Engineer: The target is a TfoX family protein from Hyphomicrobiales, possibly just one domain of it.

Target sequence: MDDGTIELLREFCEPLGPVAFKRMFGGWGLMAEGRMFALVAGDVLHFKVDDESAGFYEARGLERFAYTTKGGRRTVMSYARAPEEVFDDPDAFAERAQAAIAAARRTALAAAEPRRRARRPAFPVE

Starting nanobody, numbered sequentially along the chain: QVQLQESGGGLVQPGGSLRLSCAASGTIISEHIFGWYRQAPGKERELVASIFSEVSIGYAESVEGRFTISRDNVKNTLYLQMNSLKPEDTAMYYCRDIETDSWGQGTQVTVSS

A model of the two together, with the target as the first chain:
């Protein structure tokens, strides 16, 4: 993804509050609230998804980022290709980015909570 | 809570090899984007190698062809194989879960005769 497109994404992120752009080899990570919510890999923007938000992407045929390991196992990451309209419509970008930030937040909160089933000798309280 | 523990550093002669390991908990190596960074005395921390997937790996120009990043999904461990080491590679090496901005404590690599 060229430098001009990255600068456009910086502009589109301004209404979202603080967003850090972390350069990596082969791409960029977009960070909010200490968590990555979007990534650019292979010149393609992807947004973080979870079970709650995945339906939007599935309904539009926007596949998650996936790859095959050397052992033949397919690994599916929790990032889905951004719809094309986000590049032409700042409000569409903000809507998808905010949903991605929320998905990253939900994922982090779930990881921090004790699991009810792992603590159920007698109906544990969360 | 993400916890990262590096190991495998040490003192080595020029031309030698070391393999660094980063054992992870609270995160899944195969589902997150990871990188190795290094910080030499008096310098800022720099990205050395990163991995999105088996087919999306990048290296700093100064180490390309000599260093190899890899991971073992069963052990949930990230590796950095460092070959043909040079004195310029002397630094504290850190692994990082880029998605959560989580860092290990680092392991020292010293290359000297």
């Amino acid at each position: 993804m060229d430098d001009g497109t990255i600068e456009l994404l910086r502009e589109f992120c301004e209404p979202l509050g603080p967003v850090a752009f972390k350069r990596m080899f082969g791409g960029w990570g977009l960070m909010a609230e200490g968590r990555m919510f979007a990534l650019v890999a292979g010149d393609v923007l992807h947004f973080k998804v979870d079970d709650e938000s995945a339906g939007f992407y599935e309904a539009r045929g926007l596949e998650r980022f996936a790859y095959t390991t050397k052992g033949g196992r397919r690994t599916v990451m929790s990032y889905a290709r951004a719809p094309e309209e986000v590049f032409d419509d700042p409000d569409a970008f903000a809507e998808r980015a905010q949903a991605a930030i929320a998905a990253a937040r939900r994922t982090a909160l779930a990881a921090a909570e004790p699991r009810r089933r792992a603590r159920r000798p007698a109906f544990p309280v969360e | 809570q993400v916890q990262l523990q590096e190991s495998g550093g040490g003192l080595v002669q020029p031309g030698g090899s070391l393999r660094l390991s980063c054992a992870a908990s609270g995160t899944i190596i195969s589902e997150h984007i990871f990188g190795w960074y290094r910080q030499a005395p008096g310098k800022e921390r720099e990205l050395v190698a990163s991995i999105f997937s088996e087919v999306s790996i990048g290296y700093a120009e100064s180490v390309e062809g000599r260093f190899t990043i890899s991971r073992d999904n069963v052990k949930n461990t990230l590796y950095l194989q460092m070959n043909s080491l040079k004195p310029e590679d002397t630094a504290m090496y850190y692994c990082r879960d880029i998605e959560t901005d989580s860092w290990g404590q680092g392991t020292q690599v010293t290359v000297s005769s």

Analyst: Nothing here is measured; every structure and every effect on binding is a model's prediction.

Engineer: What happens to binding if we change the binder's glutamate 99 to tyrosine, in CDR3?

Analyst: Predicted binding gets weaker. Neither design has a reliable pose, so contacts can't explain the drop. The starting design remains the parent, the one we build on and compare against.

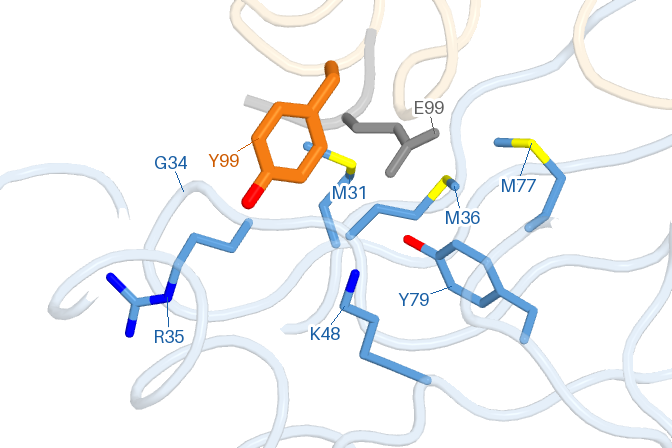
Glutamate 99 to tyrosine with the target's Met36, Lys48 and Tyr79, showing the old side chain in gray, the new in orange and target residues in blue. In every panel, a dashed line is a polar contact in that particular model; the text follows the consensus of the predictions, so the two can differ.

Engineer: Could glycine 58 to threonine in CDR2, together with glutamate 99 to aspartate, boost affinity?

Analyst: Yes, predicted binding rises sharply, and a credible pose appears. Thr58 hydrogen-bonds to the backbone of the target's Phe25, in a loop. Asp99 rests against the target's Tyr79, on a strand, and hydrogen-bonds to it. The shorter acid may suit that spacing, though this design can't divide the credit. Both substitutions enter the parent.

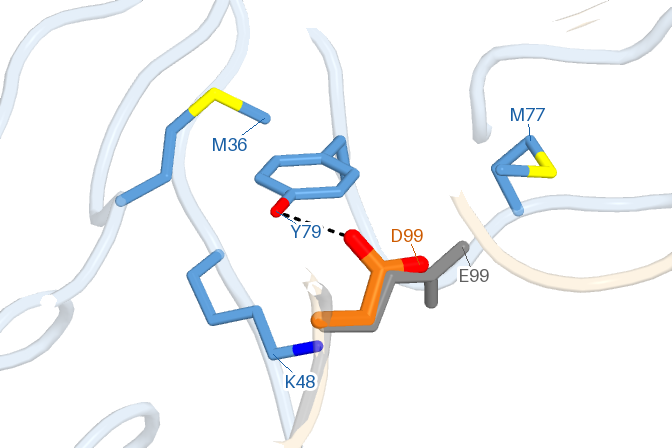
Glutamate 99 to aspartate with the target's Lys48 and Tyr79, the old binder overlaid on the new pose.

Engineer: Would you expect isoleucine 98 to tryptophan plus aspartate 99 to phenylalanine to bind less well than the parent?

Analyst: Yes, much weaker binding is expected. In the parent, Ile98 lies against the target's Met36 and Asp99 engages its Tyr79; now the pose is uncertain. Two large rings may crowd this part of CDR3, and phenylalanine can't make the aspartate's hydrogen bond. Either could be responsible.

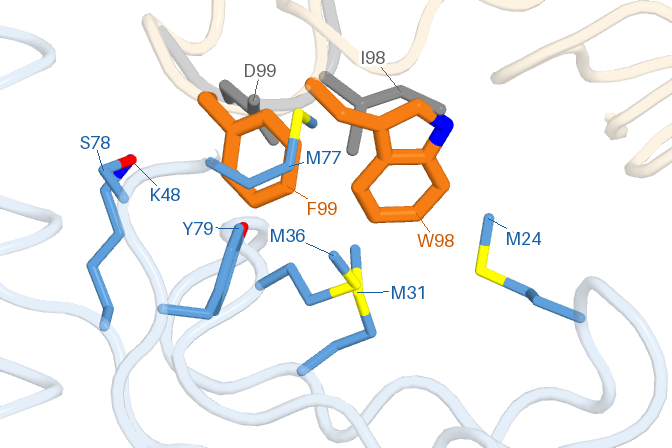
Isoleucine 98 to tryptophan and aspartate 99 to phenylalanine, overlaid on the parent's pose with the target's Met36 and Tyr79.

Engineer: Suppose the parent acquires serine 30 to glutamate in CDR1 and aspartate 101 to glutamate in CDR3. Which way does binding move?

Analyst: Steeply downward, in the prediction. Glu30 keeps the backbone hydrogen bond to the target's Tyr67, adds a salt bridge with its Arg73, and both touches and hydrogen-bonds to its Thr75. Glu101 leans on the target's Arg35, as the aspartate does. These contacts look favorable and don't explain the loss. We keep the parent.

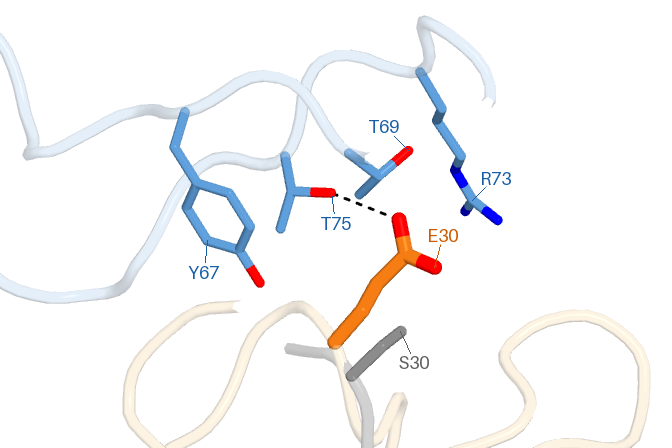
Serine 30 to glutamate with the target's Tyr67, Arg73 and Thr75.

Engineer: Should threonine 58 to phenylalanine go into affinity maturation?

Analyst: Yes, it is predicted to boost binding. The hydrogen bond to the target's Phe25 backbone goes, and the ring instead lies against the target's Arg23 and Met24. The binder's Leu47 and Ile98 also gain contact with that methionine, while its Ser50 loses touch with the target's Phe25. A nonpolar cluster around the methionine seems worth more than the hydrogen bond. Phe58 joins the parent.

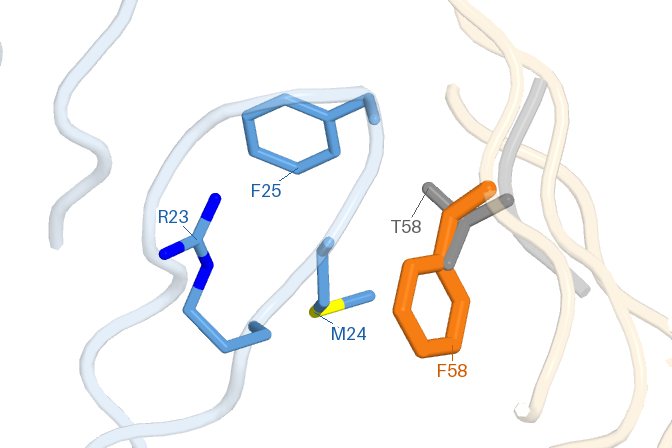
Threonine 58 to phenylalanine with the target's Arg23, Met24 and Phe25.

Engineer: Could serine 56 to alanine with isoleucine 57 to alanine, both in CDR2, weaken the interaction?

Analyst: Yes, the prediction is far weaker. Both positions only graze the target's Phe25 before and after, and 57 loses a faint contact with its Gly26. Elsewhere, the binder's Ile98 leaves the target's Met24 and its Gln1 leaves the target's Glu113, while its Ile33 reaches the target's Met36. The pair may help hold CDR2 in shape, but their own contacts hardly account for the drop.

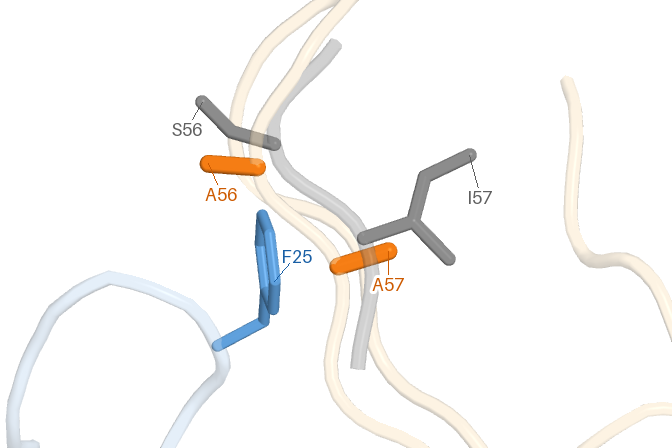
Serine 56 to alanine and isoleucine 57 to alanine with the target's Phe25.

Engineer: What happens if we go with aspartate 99 to asparagine?

Analyst: Predicted binding gets much weaker. The parent's aspartate hydrogen-bonds to the target's Tyr79, whereas the asparagine design has no dependable pose. The two side chains are nearly the same size, so the charged carboxylate probably matters, perhaps because the target's Lys48 is nearby. Asp99 stays.

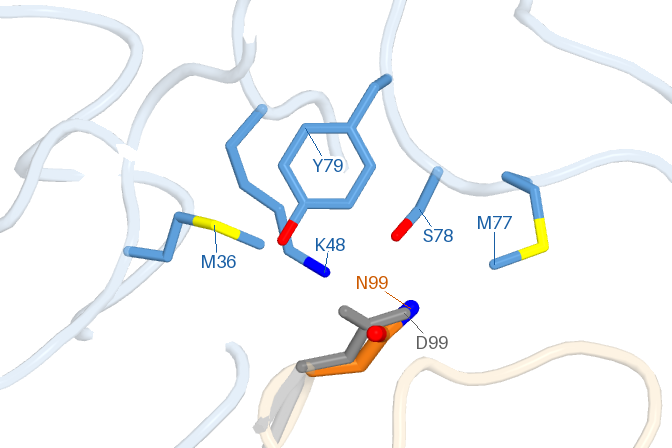
Aspartate 99 to asparagine, overlaid on the parent's pose with the target's Lys48 and Tyr79.

Engineer: Could isoleucine 57 to threonine raise affinity?

Analyst: No, predicted binding stays about level. Either side chain just brushes the target's Phe25 and Gly26, which may be why a polar one is tolerated. The binder's Phe52 gains contact with the target's Leu39, and its Glu54 reaches the target's Thr69 and hydrogen-bonds to the backbone of Lys70, without evident benefit. The parent keeps isoleucine.

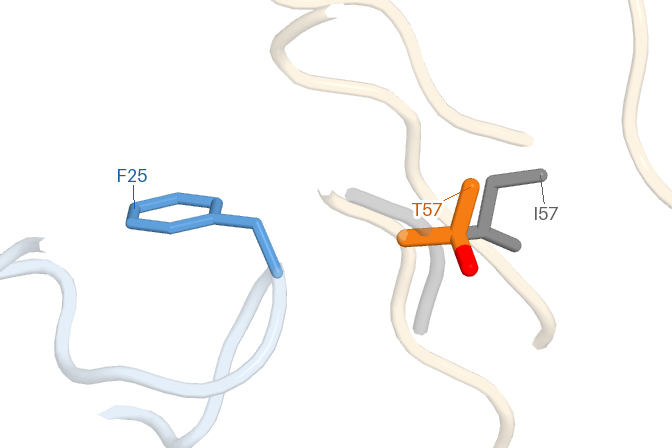
Isoleucine 57 to threonine with the target's Phe25.

Engineer: Would you anticipate poorer binding from serine 53 to tyrosine in CDR2, combined with threonine 100 to serine in CDR3?

Analyst: Yes, far poorer binding is anticipated. Tyr53 sits against the target's Tyr67, as the serine does. Thr100 presses on Ala111 in a target helix, but Ser100 only skims Thr107, Ala108 and Ala111 there. The binder's Glu54 gains contact with the target's Thr69, and its Ser56 a hydrogen bond to the target's Phe25 backbone. Losing threonine's methyl may loosen the helix contact, or the tyrosine may be too bulky; this pair can't tell us which.

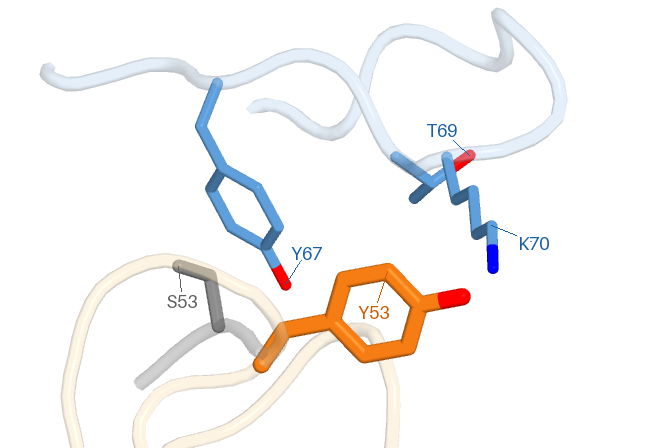
Serine 53 to tyrosine with the target's Tyr67, Thr69 and Lys70.

Engineer: If the parent takes phenylalanine 52 to glycine in CDR2 and isoleucine 98 to aspartate, where does binding go?

Analyst: A long way down, by the prediction, and the pose becomes unreliable. In the parent, Phe52 nestles against the target's Phe25, Phe65 and Met77, with a backbone hydrogen bond to its Tyr67, while Ile98 meets its Met24 and Met36. Glycine removes the side chain from one greasy patch and aspartate puts a charge in the other. Either could do the damage.

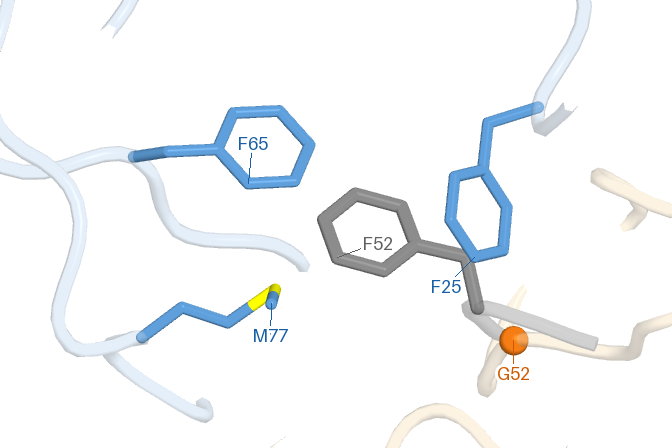
Phenylalanine 52 to glycine with the target's Phe25, Phe65 and Met77.

Engineer: Does aspartate 99 to glycine belong in the maturation round?

Analyst: No, it is predicted to undermine binding badly, and no trustworthy pose remains. Glycine has no side chain to rest on the target's Tyr79 or hydrogen-bond to it, and it may also make CDR3 floppier. As with asparagine, giving up this aspartate alone is enough.

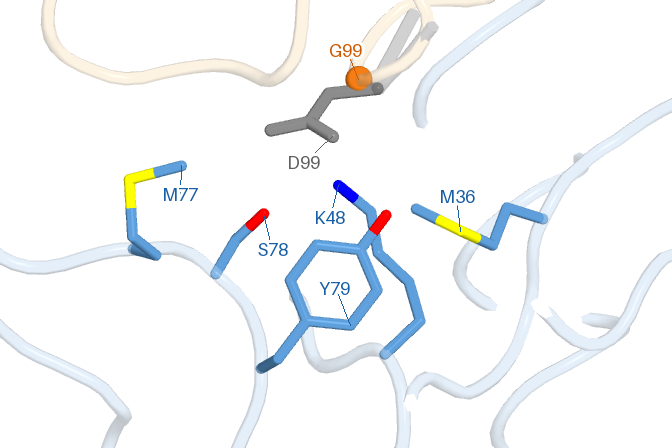
Aspartate 99 to glycine, overlaid on the parent's pose with the target's Lys48 and Tyr79.

Engineer: Could serine 53 to isoleucine weaken the interaction?

Analyst: Unlikely; predicted binding is similar. Both residues lie against the target's Tyr67, so the extra nonpolar bulk seems to fit without adding much. That doesn't settle whether the larger tyrosine fits. Serine stays in the parent.

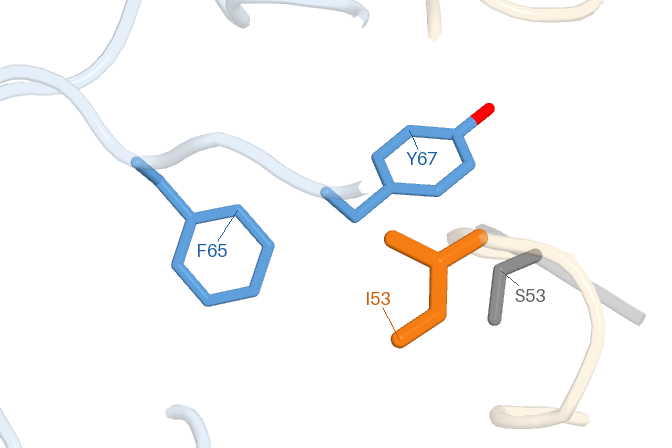
Serine 53 to isoleucine with the target's Phe65 and Tyr67.

Engineer: And what does isoleucine 57 to leucine do to binding?

Analyst: Nothing much; the prediction is roughly unchanged. Leucine has the same glancing contact with the target's Phe25 and Gly26, and the binder's Phe52 again picks up the target's Leu39. With threonine also tolerated, position 57 looks peripheral. The parent is unchanged.

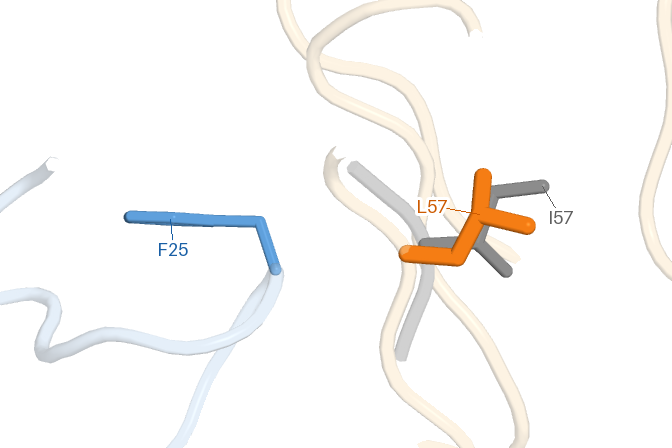
Isoleucine 57 to leucine with the target's Phe25.

Engineer: Could phenylalanine 58 to tyrosine plus aspartate 99 to alanine boost affinity?

Analyst: No, predicted binding falls sharply. The parent has Phe58 against the target's Arg23 and Met24, and Asp99 bonded to its Tyr79, but this design can't be placed with confidence. Given the asparagine and glycine results, losing Asp99 is probably sufficient, so we learn little about tyrosine at 58.

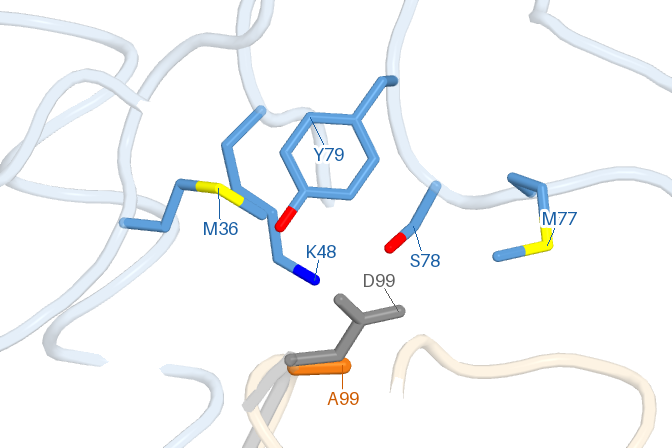
Aspartate 99 to alanine, overlaid on the parent's pose with the target's Lys48 and Tyr79.

Engineer: Would you expect glutamate 54 to tyrosine, in CDR2, to bind less well than the parent?

Analyst: Yes, weaker binding is expected. The glutamate hardly reaches the target's Lys70, whereas the ring lies against it, and the binder's Thr100 gains contact with the target's Thr107. The added contacts don't explain the decline. The ring may simply be awkward at this edge, so we leave it out.

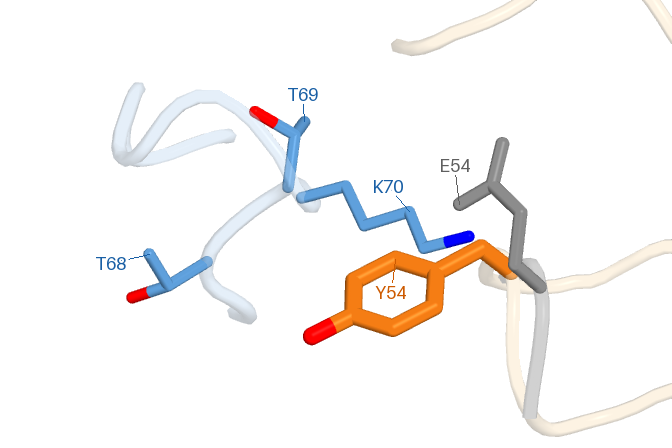
Glutamate 54 to tyrosine with the target's Thr68, Thr69 and Lys70.

Engineer: If the parent acquires phenylalanine 52 to leucine, which direction does binding move?

Analyst: Upward, the prediction says. Leucine keeps the contacts with the target's Phe25, Phe65 and Met77, although the backbone hydrogen bond to its Tyr67 is lost. A smaller, more flexible nonpolar side chain may settle into that patch more comfortably, but the contacts alone don't show why. Leu52 goes into the parent.

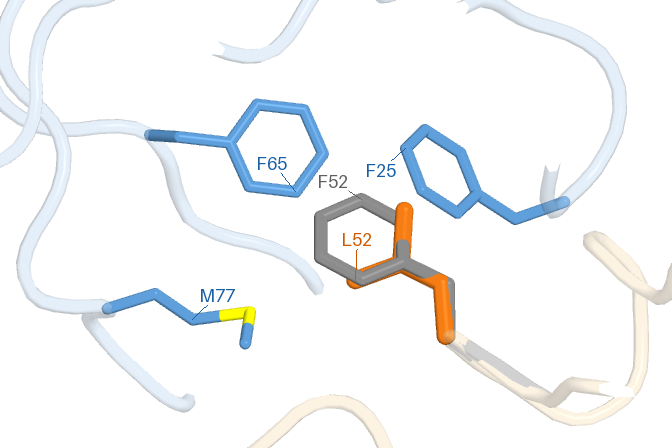
Phenylalanine 52 to leucine with the target's Phe25, Phe65 and Met77.

Engineer: Should glutamate 54 to proline go into maturation?

Analyst: It's optional; predicted binding is about the same. In this parent Glu54 has no consistent target contact. Proline rests on the target's Tyr67, and the binder's Asp99 gains a salt bridge with the target's Lys48, with no net benefit. Since proline is tolerated, the earlier drop with tyrosine probably isn't just from losing the charge. We keep glutamate.

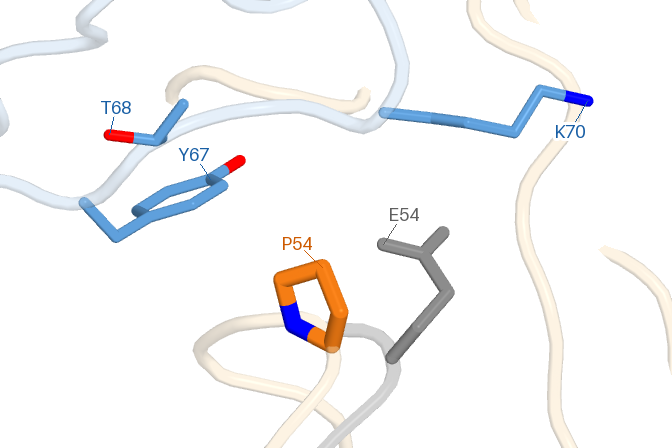
Glutamate 54 to proline with the target's Tyr67, Thr68 and Lys70.

Engineer: Which design comes out best overall?

Analyst: The one with phenylalanine 52 to leucine, glycine 58 to phenylalanine and glutamate 99 to aspartate. It has a confident modelled interface and is predicted to bind far better than the start.

Final sequence: QVQLQESGGGLVQPGGSLRLSCAASGTIISEHIFGWYRQAPGKERELVASILSEVSIFYAESVEGRFTISRDNVKNTLYLQMNSLKPEDTAMYYCRDIDTDSWGQGTQVTVSS

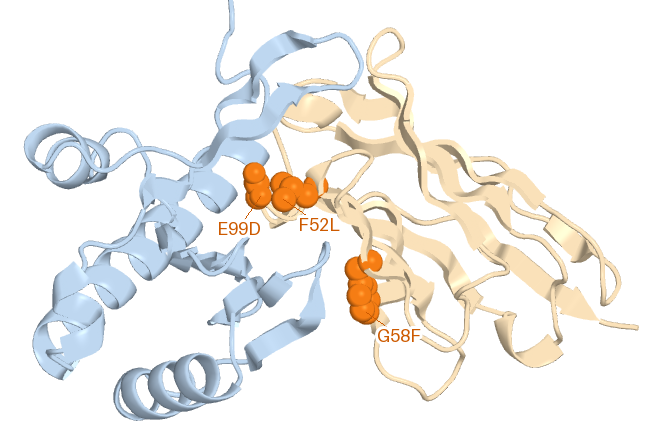
The final complex, with the target in pale blue, the binder in pale orange and side chains that differ from the start as orange spheres.

Engineer: So what does this target want from a binder?

Analyst: The predictions favor aspartate at binder position 99, hydrogen-bonded to the target's Tyr79, with its backbone bonded to the target's Lys48. They also favor nonpolar side chains on the target's greasy surfaces: leucine at 52 against Phe25, Phe65 and Met77, and phenylalanine at 58 against Arg23 and Met24. Isoleucine at 98, against the target's Met24 and Met36, and threonine at 100, against its helix, look worth keeping, though neither is changed alone.

Around that core, the binder's Glu31 forms a salt bridge with the target's Arg73, its Ser30 backbone and Arg71 hydrogen-bond to the target's Tyr67, and its N-terminus lies along the target's Ala111, Glu113 and Pro114. Binder positions 53, 54 and 57 accept some substitutions without predicted gain.

The predictions argue against replacing Asp99, even with asparagine, against tyrosine at 54, and against trimming both 56 and 57 to alanine. They also give no support to adding contacts for their own sake, since several designs gain contacts and are still predicted to bind less well.